The target is a YokE-like PH domain-containing protein.

Target sequence: MAQLEANLQGDFDEILRELDQTIVNGSASAAIEGESDFYLGDCVCAVRVYERYSMVGGNRLSLSLTLLQAGSQIKLSAITAGGSQAMFFKLNTFGEESFLDVIRATVQKYQV

Starting antibody Fv, numbered sequentially along each chain: VH: EVQLVQSGAEVKKPGASVKVSCKASGYITTGSLIYWVRQAPGQGLEWIGEIGLKFGITNFNEKFKSRATLTVDTSTSTAYLELSSLRSEDTAVYYCARMDSDIYWGQGTLVTVSS VL: DIQMTQSPSSLSASVGDRVTITCKASQNVKKFLAWFQQKPGKAPKGLIRSANVLQSGVPSRFSGSGSGTDFTLTISSLQPEDFATYYCQQLEDLPWTFGQGTKVEIK

Backbone model:
Amino acid sequence: MAQLEANLQGDFDEILRELDQTIVNGSASAAIEGESDFYLGDCVCAVRVYERYSMVGGNRLSLSLTLLQAGSQIKLSAITAGGSQAMFFKLNTFGEESFLDVIRATVQKYQV
Amino acid sequence: EVQLVQSGAEVKKPGASVKVSCKASGYITTGSLIYWVRQAPGQGLEWIGEIGLKFGITNFNEKFKSRATLTVDTSTSTAYLELSSLRSEDTAVYYCARMDSDIYWGQGTLVTVSS
Amino acid sequence: DIQMTQSPSSLSASVGDRVTITCKASQNVKKFLAWFQQKPGKAPKGLIRSANVLQSGVPSRFSGSGSGTDFTLTISSLQPEDFATYYCQQLEDLPWTFGQGTKVEIK
Repeated sequence: MAQLEANLQGDFDEILRELDQTIVNGSASAAIEGESDFYLGDCVCAVRVYERYSMVGGNRLSLSLTLLQAGSQIKLSAITAGGSQAMFFKLNTFGEESFLDVIRATVQKYQV
Repeated sequence: EVQLVQSGAEVKKPGASVKVSCKASGYITTGSLIYWVRQAPGQGLEWIGEIGLKFGITNFNEKFKSRATLTVDTSTSTAYLELSSLRSEDTAVYYCARMDSDIYWGQGTLVTVSS
Repeated sequence: DIQMTQSPSSLSASVGDRVTITCKASQNVKKFLAWFQQKPGKAPKGLIRSANVLQSGVPSRFSGSGSGTDFTLTISSLQPEDFATYYCQQLEDLPWTFGQGTKVEIK
């Protein structure tokens, strides 16, 4: 499991759209598998779950993306999980970090 | 731009082995892989196995696992399929395909197995 | 192994027609399906990945839809260069199995 958290600034919808496009266009095996949007008070939260193939263990990894806006503040949480822990545990962790690497440039673009 | 260039056609006798090369160009990531597919004359497509371009991790279709060997030379970005104990039903065009942001295919290598 | 069944096995259509090809998986493959075009004597060419994402350089008349077990490739206005055999491939679980192909002939 690998994790990335960041504080962002900019337009919430634009950031979400760019993150989505970066993930889906980053690999022929990547796709969105779930999405949820909700509002609570003046906060908006978007959850996106993506999957892509990892040849380690011959299975799929997931990336859970959460983007939260509260007033002018935007916070990102990205968590990757999956892969076989019974086979080449170090390589599974590397695959999860590689999946997170897809979004790092975009996160840096908007990061405060 | 991604290009995959395969070695030339081969003619083999039953019981021999063949080794087909697939040279990849362009940027290679930790998720980059080559997979191999064959197509017998007039037939559909059959997946043989795959290999990661950076670390050489392999996965196989169980049908071919006992006879197929996949290797990679990371210095030249070249993947190899070796198929042993050839039979006439192994006559096919052998393709490599690269899975990155899109899926790209090599031009194919005809392997003919005849006595 | 996940079996992929295409229909029809062949079809004939005129230039300008809307053409629809279906692919059915024996079990849930989510959105992990690709479409390829193969012309006689040529290597396959990638068209669609992840069920509905058009590959770079592919004309916009091609589109894909579906998820789970039922998938569709659509050519909105058939062109003479679209005469080919079309294959689907599932990318959910090993081995990466293909459909049997659909041959599209121009009347």

All structures and binding effects described here are computed predictions, not measurements.

The first step, VH S101G in CDR-H3, is expected to hurt. Ser101 makes a backbone-to-backbone hydrogen bond with target Ala28, whereas the glycine variant cannot be placed reliably. Glycine could make the same bond, so the contacts do not explain the result. The starting sequence remains the working design.

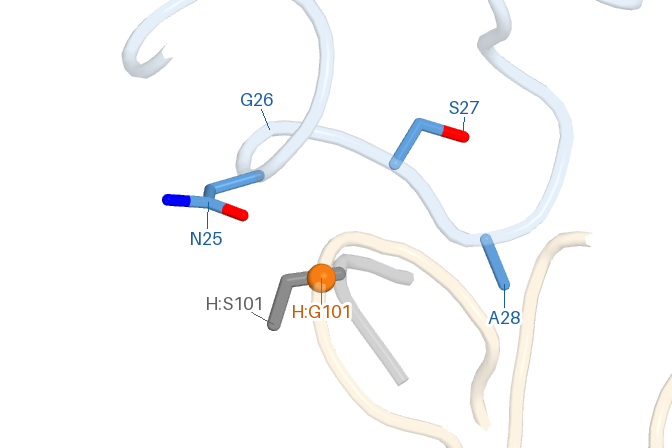
VH S101G beside target Asn25 to Ala28, with the old side chain gray, the new one orange and target residues blue. Throughout, dashed lines are the polar contacts of just the one model drawn; the description keeps to bonds found in a majority of the models.

Combining VH L33F with VL S50I and L94V scores far below the working design, with no dependable binding geometry. VH Leu33 originally rests against target Tyr53 and Met55, and VL Leu94 grazes Tyr53 and Gly58. VL Ser50 hydrogen-bonds to the backbone of target Ala28 and Ala30, which an isoleucine side chain cannot do. That is one possible cause, and all three changes are dropped.

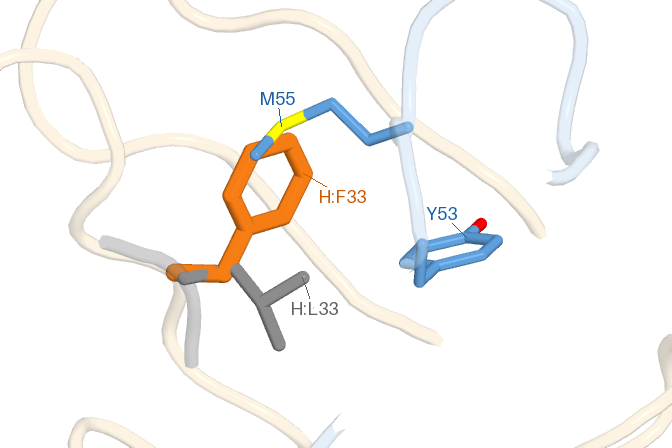
VH L33F near target Tyr53 and Met55, overlaid on the earlier design's pose.

With VH T30N, VH G31D and VL E92L, the modelled interaction gets stronger. In CDR-H1, Asp31 adds a salt bridge to target Arg52 and a hydrogen bond to Ser98, while Asn30 gives up threonine's contact with Phe94. In CDR-L3, Leu92 removes a negative charge near target Glu51. Better charge matching plausibly outweighs the loss of VH Ser101's bond to target Ala28. The trio joins the working design.

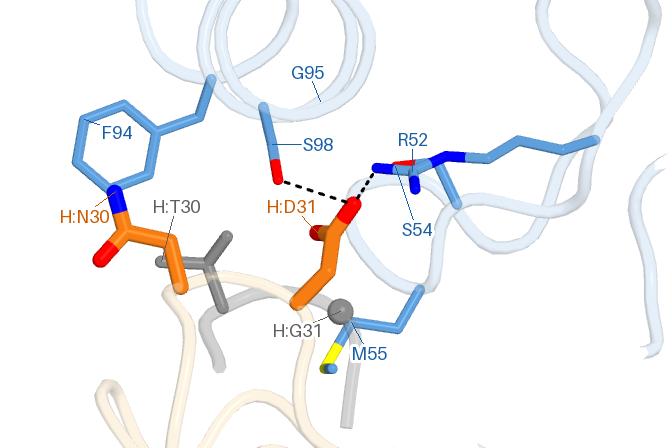
VH T30N and G31D with target Arg52, Phe94 and Ser98.

The predicted effect of VH N59L with VL S50G and L92F is negative. VH Leu59 trades a hydrogen bond to the target Met55 backbone for nonpolar contact, and VL Gly50 loses serine's bonds to target Ala28 and Ala30. VL Phe92 now lies against target Arg60 and VH Asp31 gains hydrogen bonds, but these apparently fail to compensate. Nothing is kept.

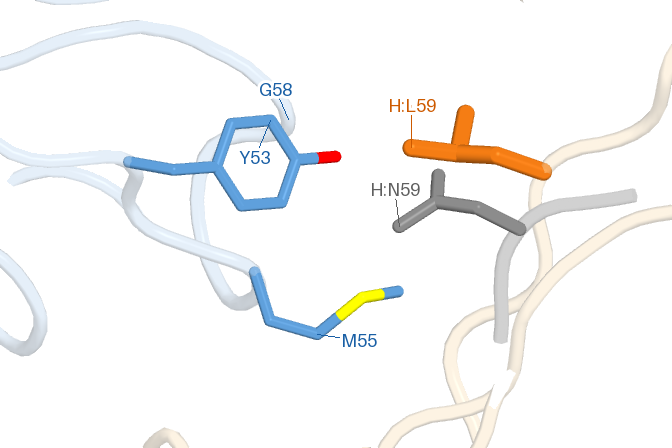
VH N59L with target Tyr53, Met55 and Gly58.

VH S32T, E50D and G52Y together are predicted to be very damaging, and the complex becomes uncertain. VH Glu50 had hydrogen-bonded to target Tyr53, which the shorter aspartate may not reach. VH Ser32 and Gly52 had just brushed target Met55, where a tyrosine may not fit. The working design stands.

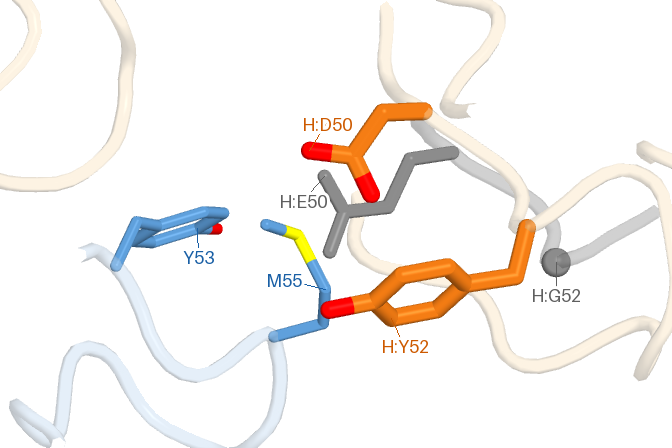
VH E50D and G52Y near target Tyr53 and Met55.

VH I57A with VL F32Y and D93A is predicted to be tolerated, scoring about level. VH Ala57 still meets target Met55, and VL position 93 has no stable partner either way. In CDR-L1, Tyr32 gains a hydrogen bond to target Glu33 but loses phenylalanine's contacts with Ala30 and Glu51. Gains and losses may cancel, and the set is not adopted.

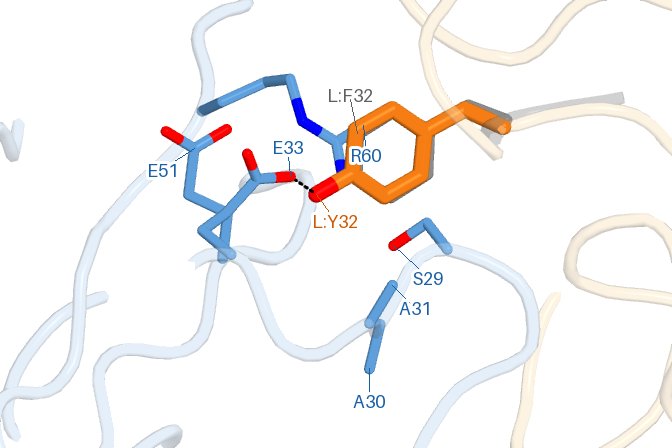
VL F32Y among target Ser29, Ala30, Ala31, Glu33, Glu51 and Arg60.

On its own, VH L33F is expected to help. Phenylalanine meets the same target residues as leucine, Tyr53 and Met55, and its broad ring probably covers this aromatic and sulfur-containing patch better. Nearby, VH Asp31 gains hydrogen bonds to target Ser54 and the Met55 backbone, though contacts with Ala28 and Ala30 are lost elsewhere. Phe33 is carried forward, and its earlier poor showing probably reflects the accompanying changes or background.

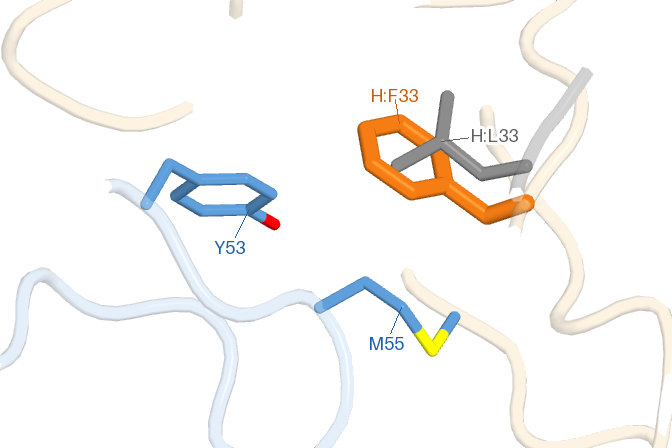
VH L33F against target Tyr53 and Met55.

The modelled interaction gets much weaker with VH N30H, VH F33L and VL R49E, and no clear pose emerges. VH Asn30 had only skimmed target Val56, but Phe33 had a predicted benefit. Framework residue VL Arg49 had hydrogen-bonded to target Asn25 and the Val24 backbone while touching Ala28. Glutamate cannot donate such bonds, which likely contributes. The set is discarded.

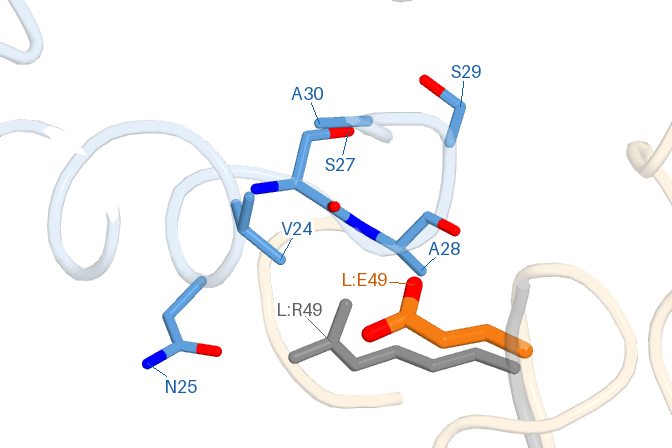
VL R49E near target Val24, Asn25 and Ala28, superimposed on the earlier design's pose.

A variant carrying VH T29R, I51V and S101G scores above the working design and replaces it. In CDR-H1, Arg29 reaches the target Gly26 backbone, despite lying near positively charged Arg52. VH Val51, like isoleucine, hardly meets target Met55. VH Gly101 restores the backbone bond to target Ala28, while VH Met99 gains one to Ser27 and VH Asn59 bonds to Tyr53. These additions may outweigh bonds lost by VH Asp31. Since S101G alone was unfavorable earlier, any benefit from it seems to depend on context.

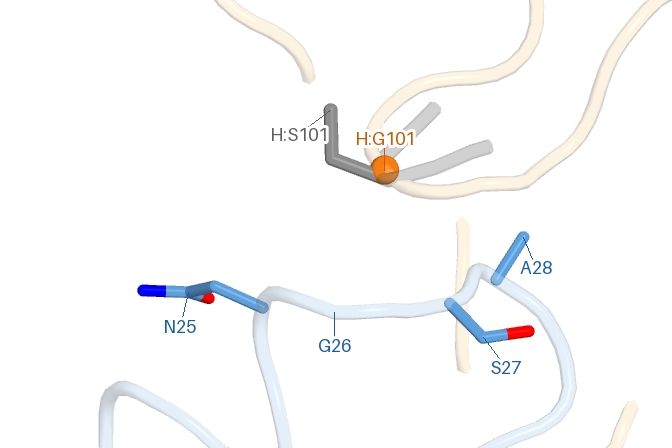
VH S101G alongside target Asn25, Gly26, Ser27 and Ala28.

VH D100S and G101E, made with VL K30R, are expected to hurt. The backbone bond to target Ala28 shifts from VH position 101 to Ser100, and VH Met99 loses its bonds to target Ser27 and Ala28. VL Lys30 had bridged target Glu33 and Glu51, whereas arginine keeps only Glu51 and approaches the like-charged Arg60. Either disruption could be responsible, and the changes are left out.

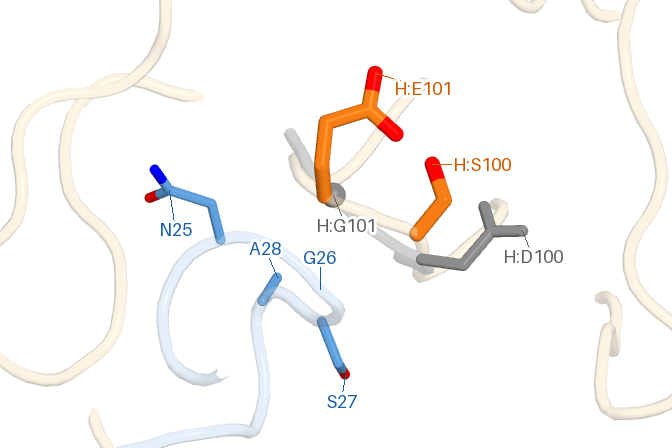
VH G101E and D100S beside target Asn25 to Ala28.

For VH N30V, VH I57Q and VL L92E, the predicted effect is strongly negative. VH Val30 preserves contact with target Phe94, but the polar VH Gln57 keeps only Met55, losing Val56 and Leu91. VL Glu92 forms a salt bridge with target Arg60 yet brings a negative charge back beside Glu51, and VL Lys30 loses its bridge to target Glu33. The new ion pair seems insufficient, so the working design is retained.

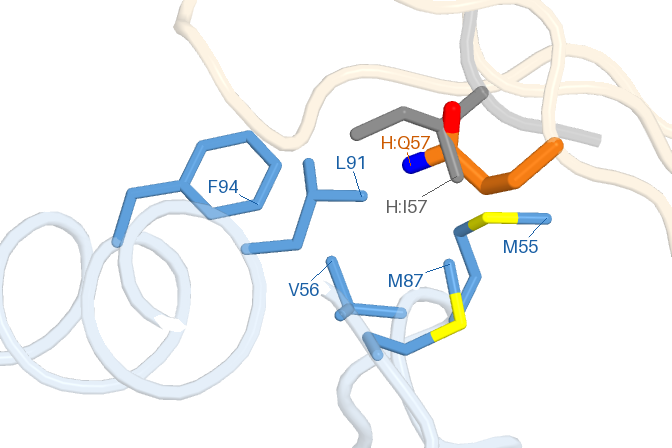
VH I57Q with target Met55, Val56, Leu91 and Phe94.

VH G101A with VL L91K and L92F scores far lower, leaving the binding mode unresolved. VH Gly101 had bonded to target Ala28, and both CDR-L3 leucines had used their backbones to bond to target Arg60. VL Leu91 also touched target Ala28. Lysine there may be repelled by Arg60, though the three effects cannot be separated. None is retained.

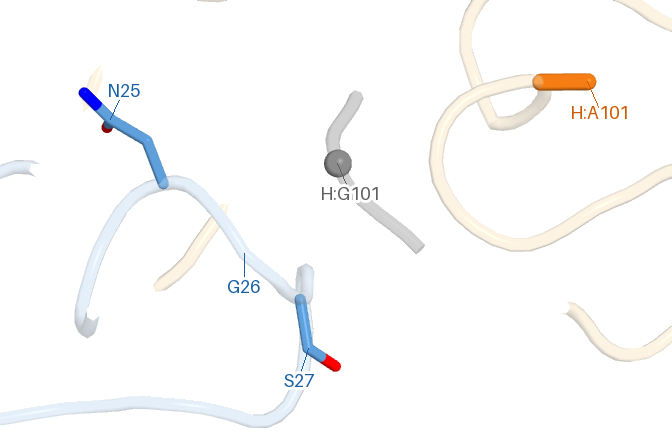
VH G101A near target Asn25, Gly26 and Ser27, laid over the earlier design's pose.

VH F55L, N59T and G101P are predicted to be highly damaging. In CDR-H2, Leu55 still meets target Phe94, but Thr59 loses asparagine's bonds to Tyr53 and Met55. VH Pro101, which has no backbone NH, leans on target Asn25 to Ser27 without bonding to Ala28. VH Arg29 and Met99 also lose bonds to that stretch. The thinner network probably explains the drop, and the set is rejected.

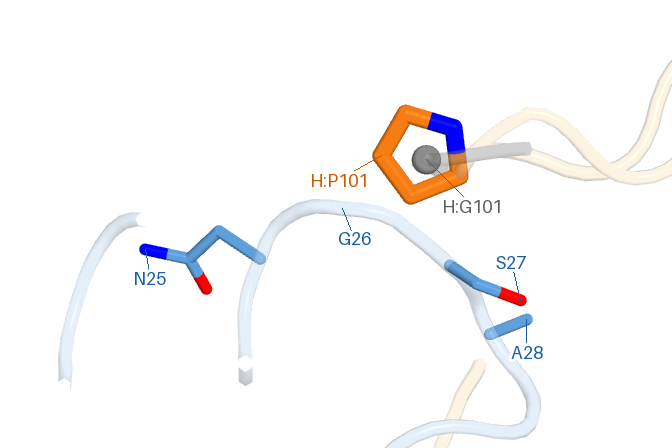
VH G101P beside target Asn25 to Ala28.

The combination VH D31Y, G52M and F55W is expected to hurt greatly, and its placement on the target is unreliable. Tyrosine cannot reproduce VH Asp31's salt bridge to target Arg52. The other changes add bulk where VH Gly52 borders target Met55 and VH Phe55 meets Phe94, possibly crowding the interface. The working design is unchanged.

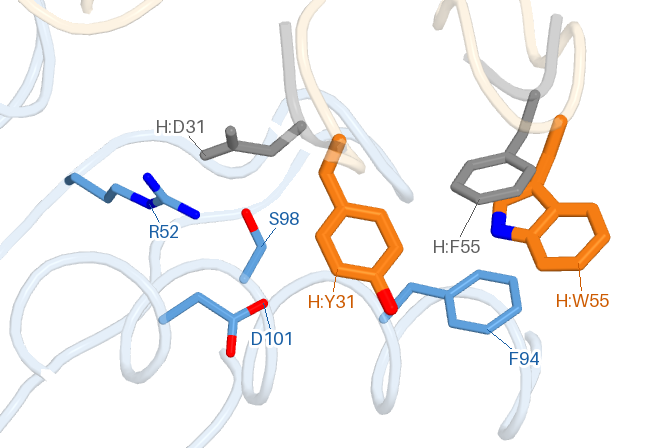
VH D31Y and F55W near target Arg52, Phe94 and Ser98.

With VH D31A, G52L and I103L, the modelled interaction becomes far weaker. VH Ala31 forfeits the salt bridge to target Arg52, while Leu103 keeps isoleucine's contact with Ala28. VH Leu52 presses against target Met55, but VH Ile57 loses target Val56 and VL Leu92 loses its close fit to Arg60. Lost charge pairing and crowding are both plausible causes. These changes are set aside.

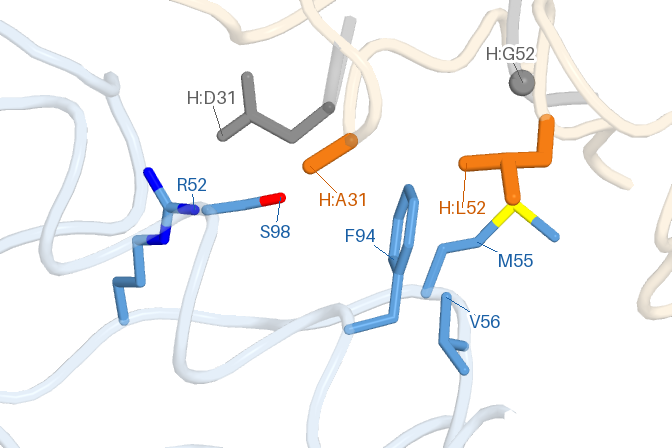
VH D31A and G52L with target Arg52, Met55, Val56 and Ser98.

Restoring three starting residues through VH F33L, VH G101S and VL L92E scores far below the working design. VH Leu33 still touches target Tyr53 and Met55, and VH Ser101 keeps the bond to Ala28, though VH Met99 loses its bond to Ser27. VL Glu92 again pairs with target Arg60 while sitting near Glu51. The smaller side chain at VH 33 and renewed repulsion likely contribute, and the reversions are not kept.

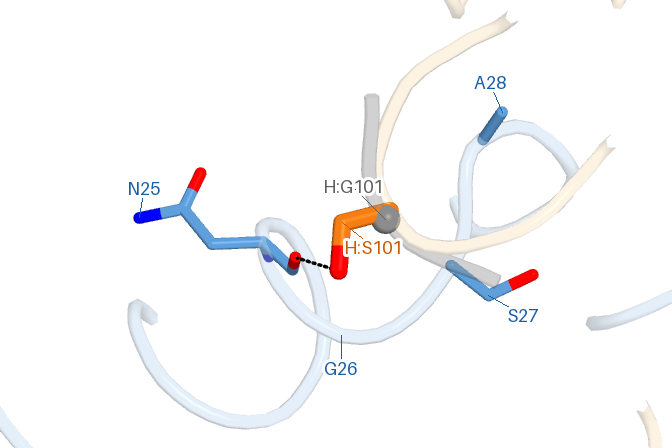
VH G101S next to target Asn25 to Ala28.

The best design overall carries VH T29R, T30N, G31D, L33F, I51V and S101G, plus VL E92L. Its predicted binding is far stronger than the starting design's, with moderate confidence in the modelled interface.

Final sequence: VH: EVQLVQSGAEVKKPGASVKVSCKASGYIRNDSFIYWVRQAPGQGLEWIGEVGLKFGITNFNEKFKSRATLTVDTSTSTAYLELSSLRSEDTAVYYCARMDGDIYWGQGTLVTVSS VL: DIQMTQSPSSLSASVGDRVTITCKASQNVKKFLAWFQQKPGKAPKGLIRSANVLQSGVPSRFSGSGSGTDFTLTISSLQPEDFATYYCQQLLDLPWTFGQGTKVEIK

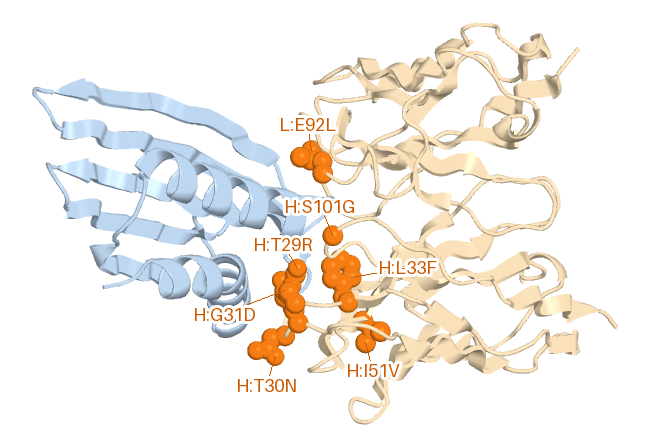
The whole final complex, with the target pale blue, the binder pale orange and the changed side chains as orange spheres.

The predictions favor a binder that covers target Tyr53 and Met55 with phenylalanine at VH 33, the only gain traced to a single change. Around it, they favor hydrogen-bonding side chains at VH Glu50 and Asn59, and nonpolar contact from VH Phe55 and Ile57, although alanine at 57 is tolerated in one combination. Every set that enlarges VH Gly52 scores far lower.

Target Val24 to Ala30 mainly offers backbone hydrogen bonds, met by VH Arg29, Met99 and Gly101 and by VL Arg49 and Ser50. Glycine suits VH 101 in the final context, while sets placing alanine, glutamate or proline there, or replacing VL Arg49 or Ser50, score lower.

The favored charges are aspartate at VH 31 for target Arg52 and lysine at VL 30 for target Glu33 and Glu51. Beside target Arg60, the predictions favor neutral leucines at VL 91 and 92, and disfavor glutamate at 92, which also approaches Glu51. Because most changes are tested in groups, these individual preferences remain inferences.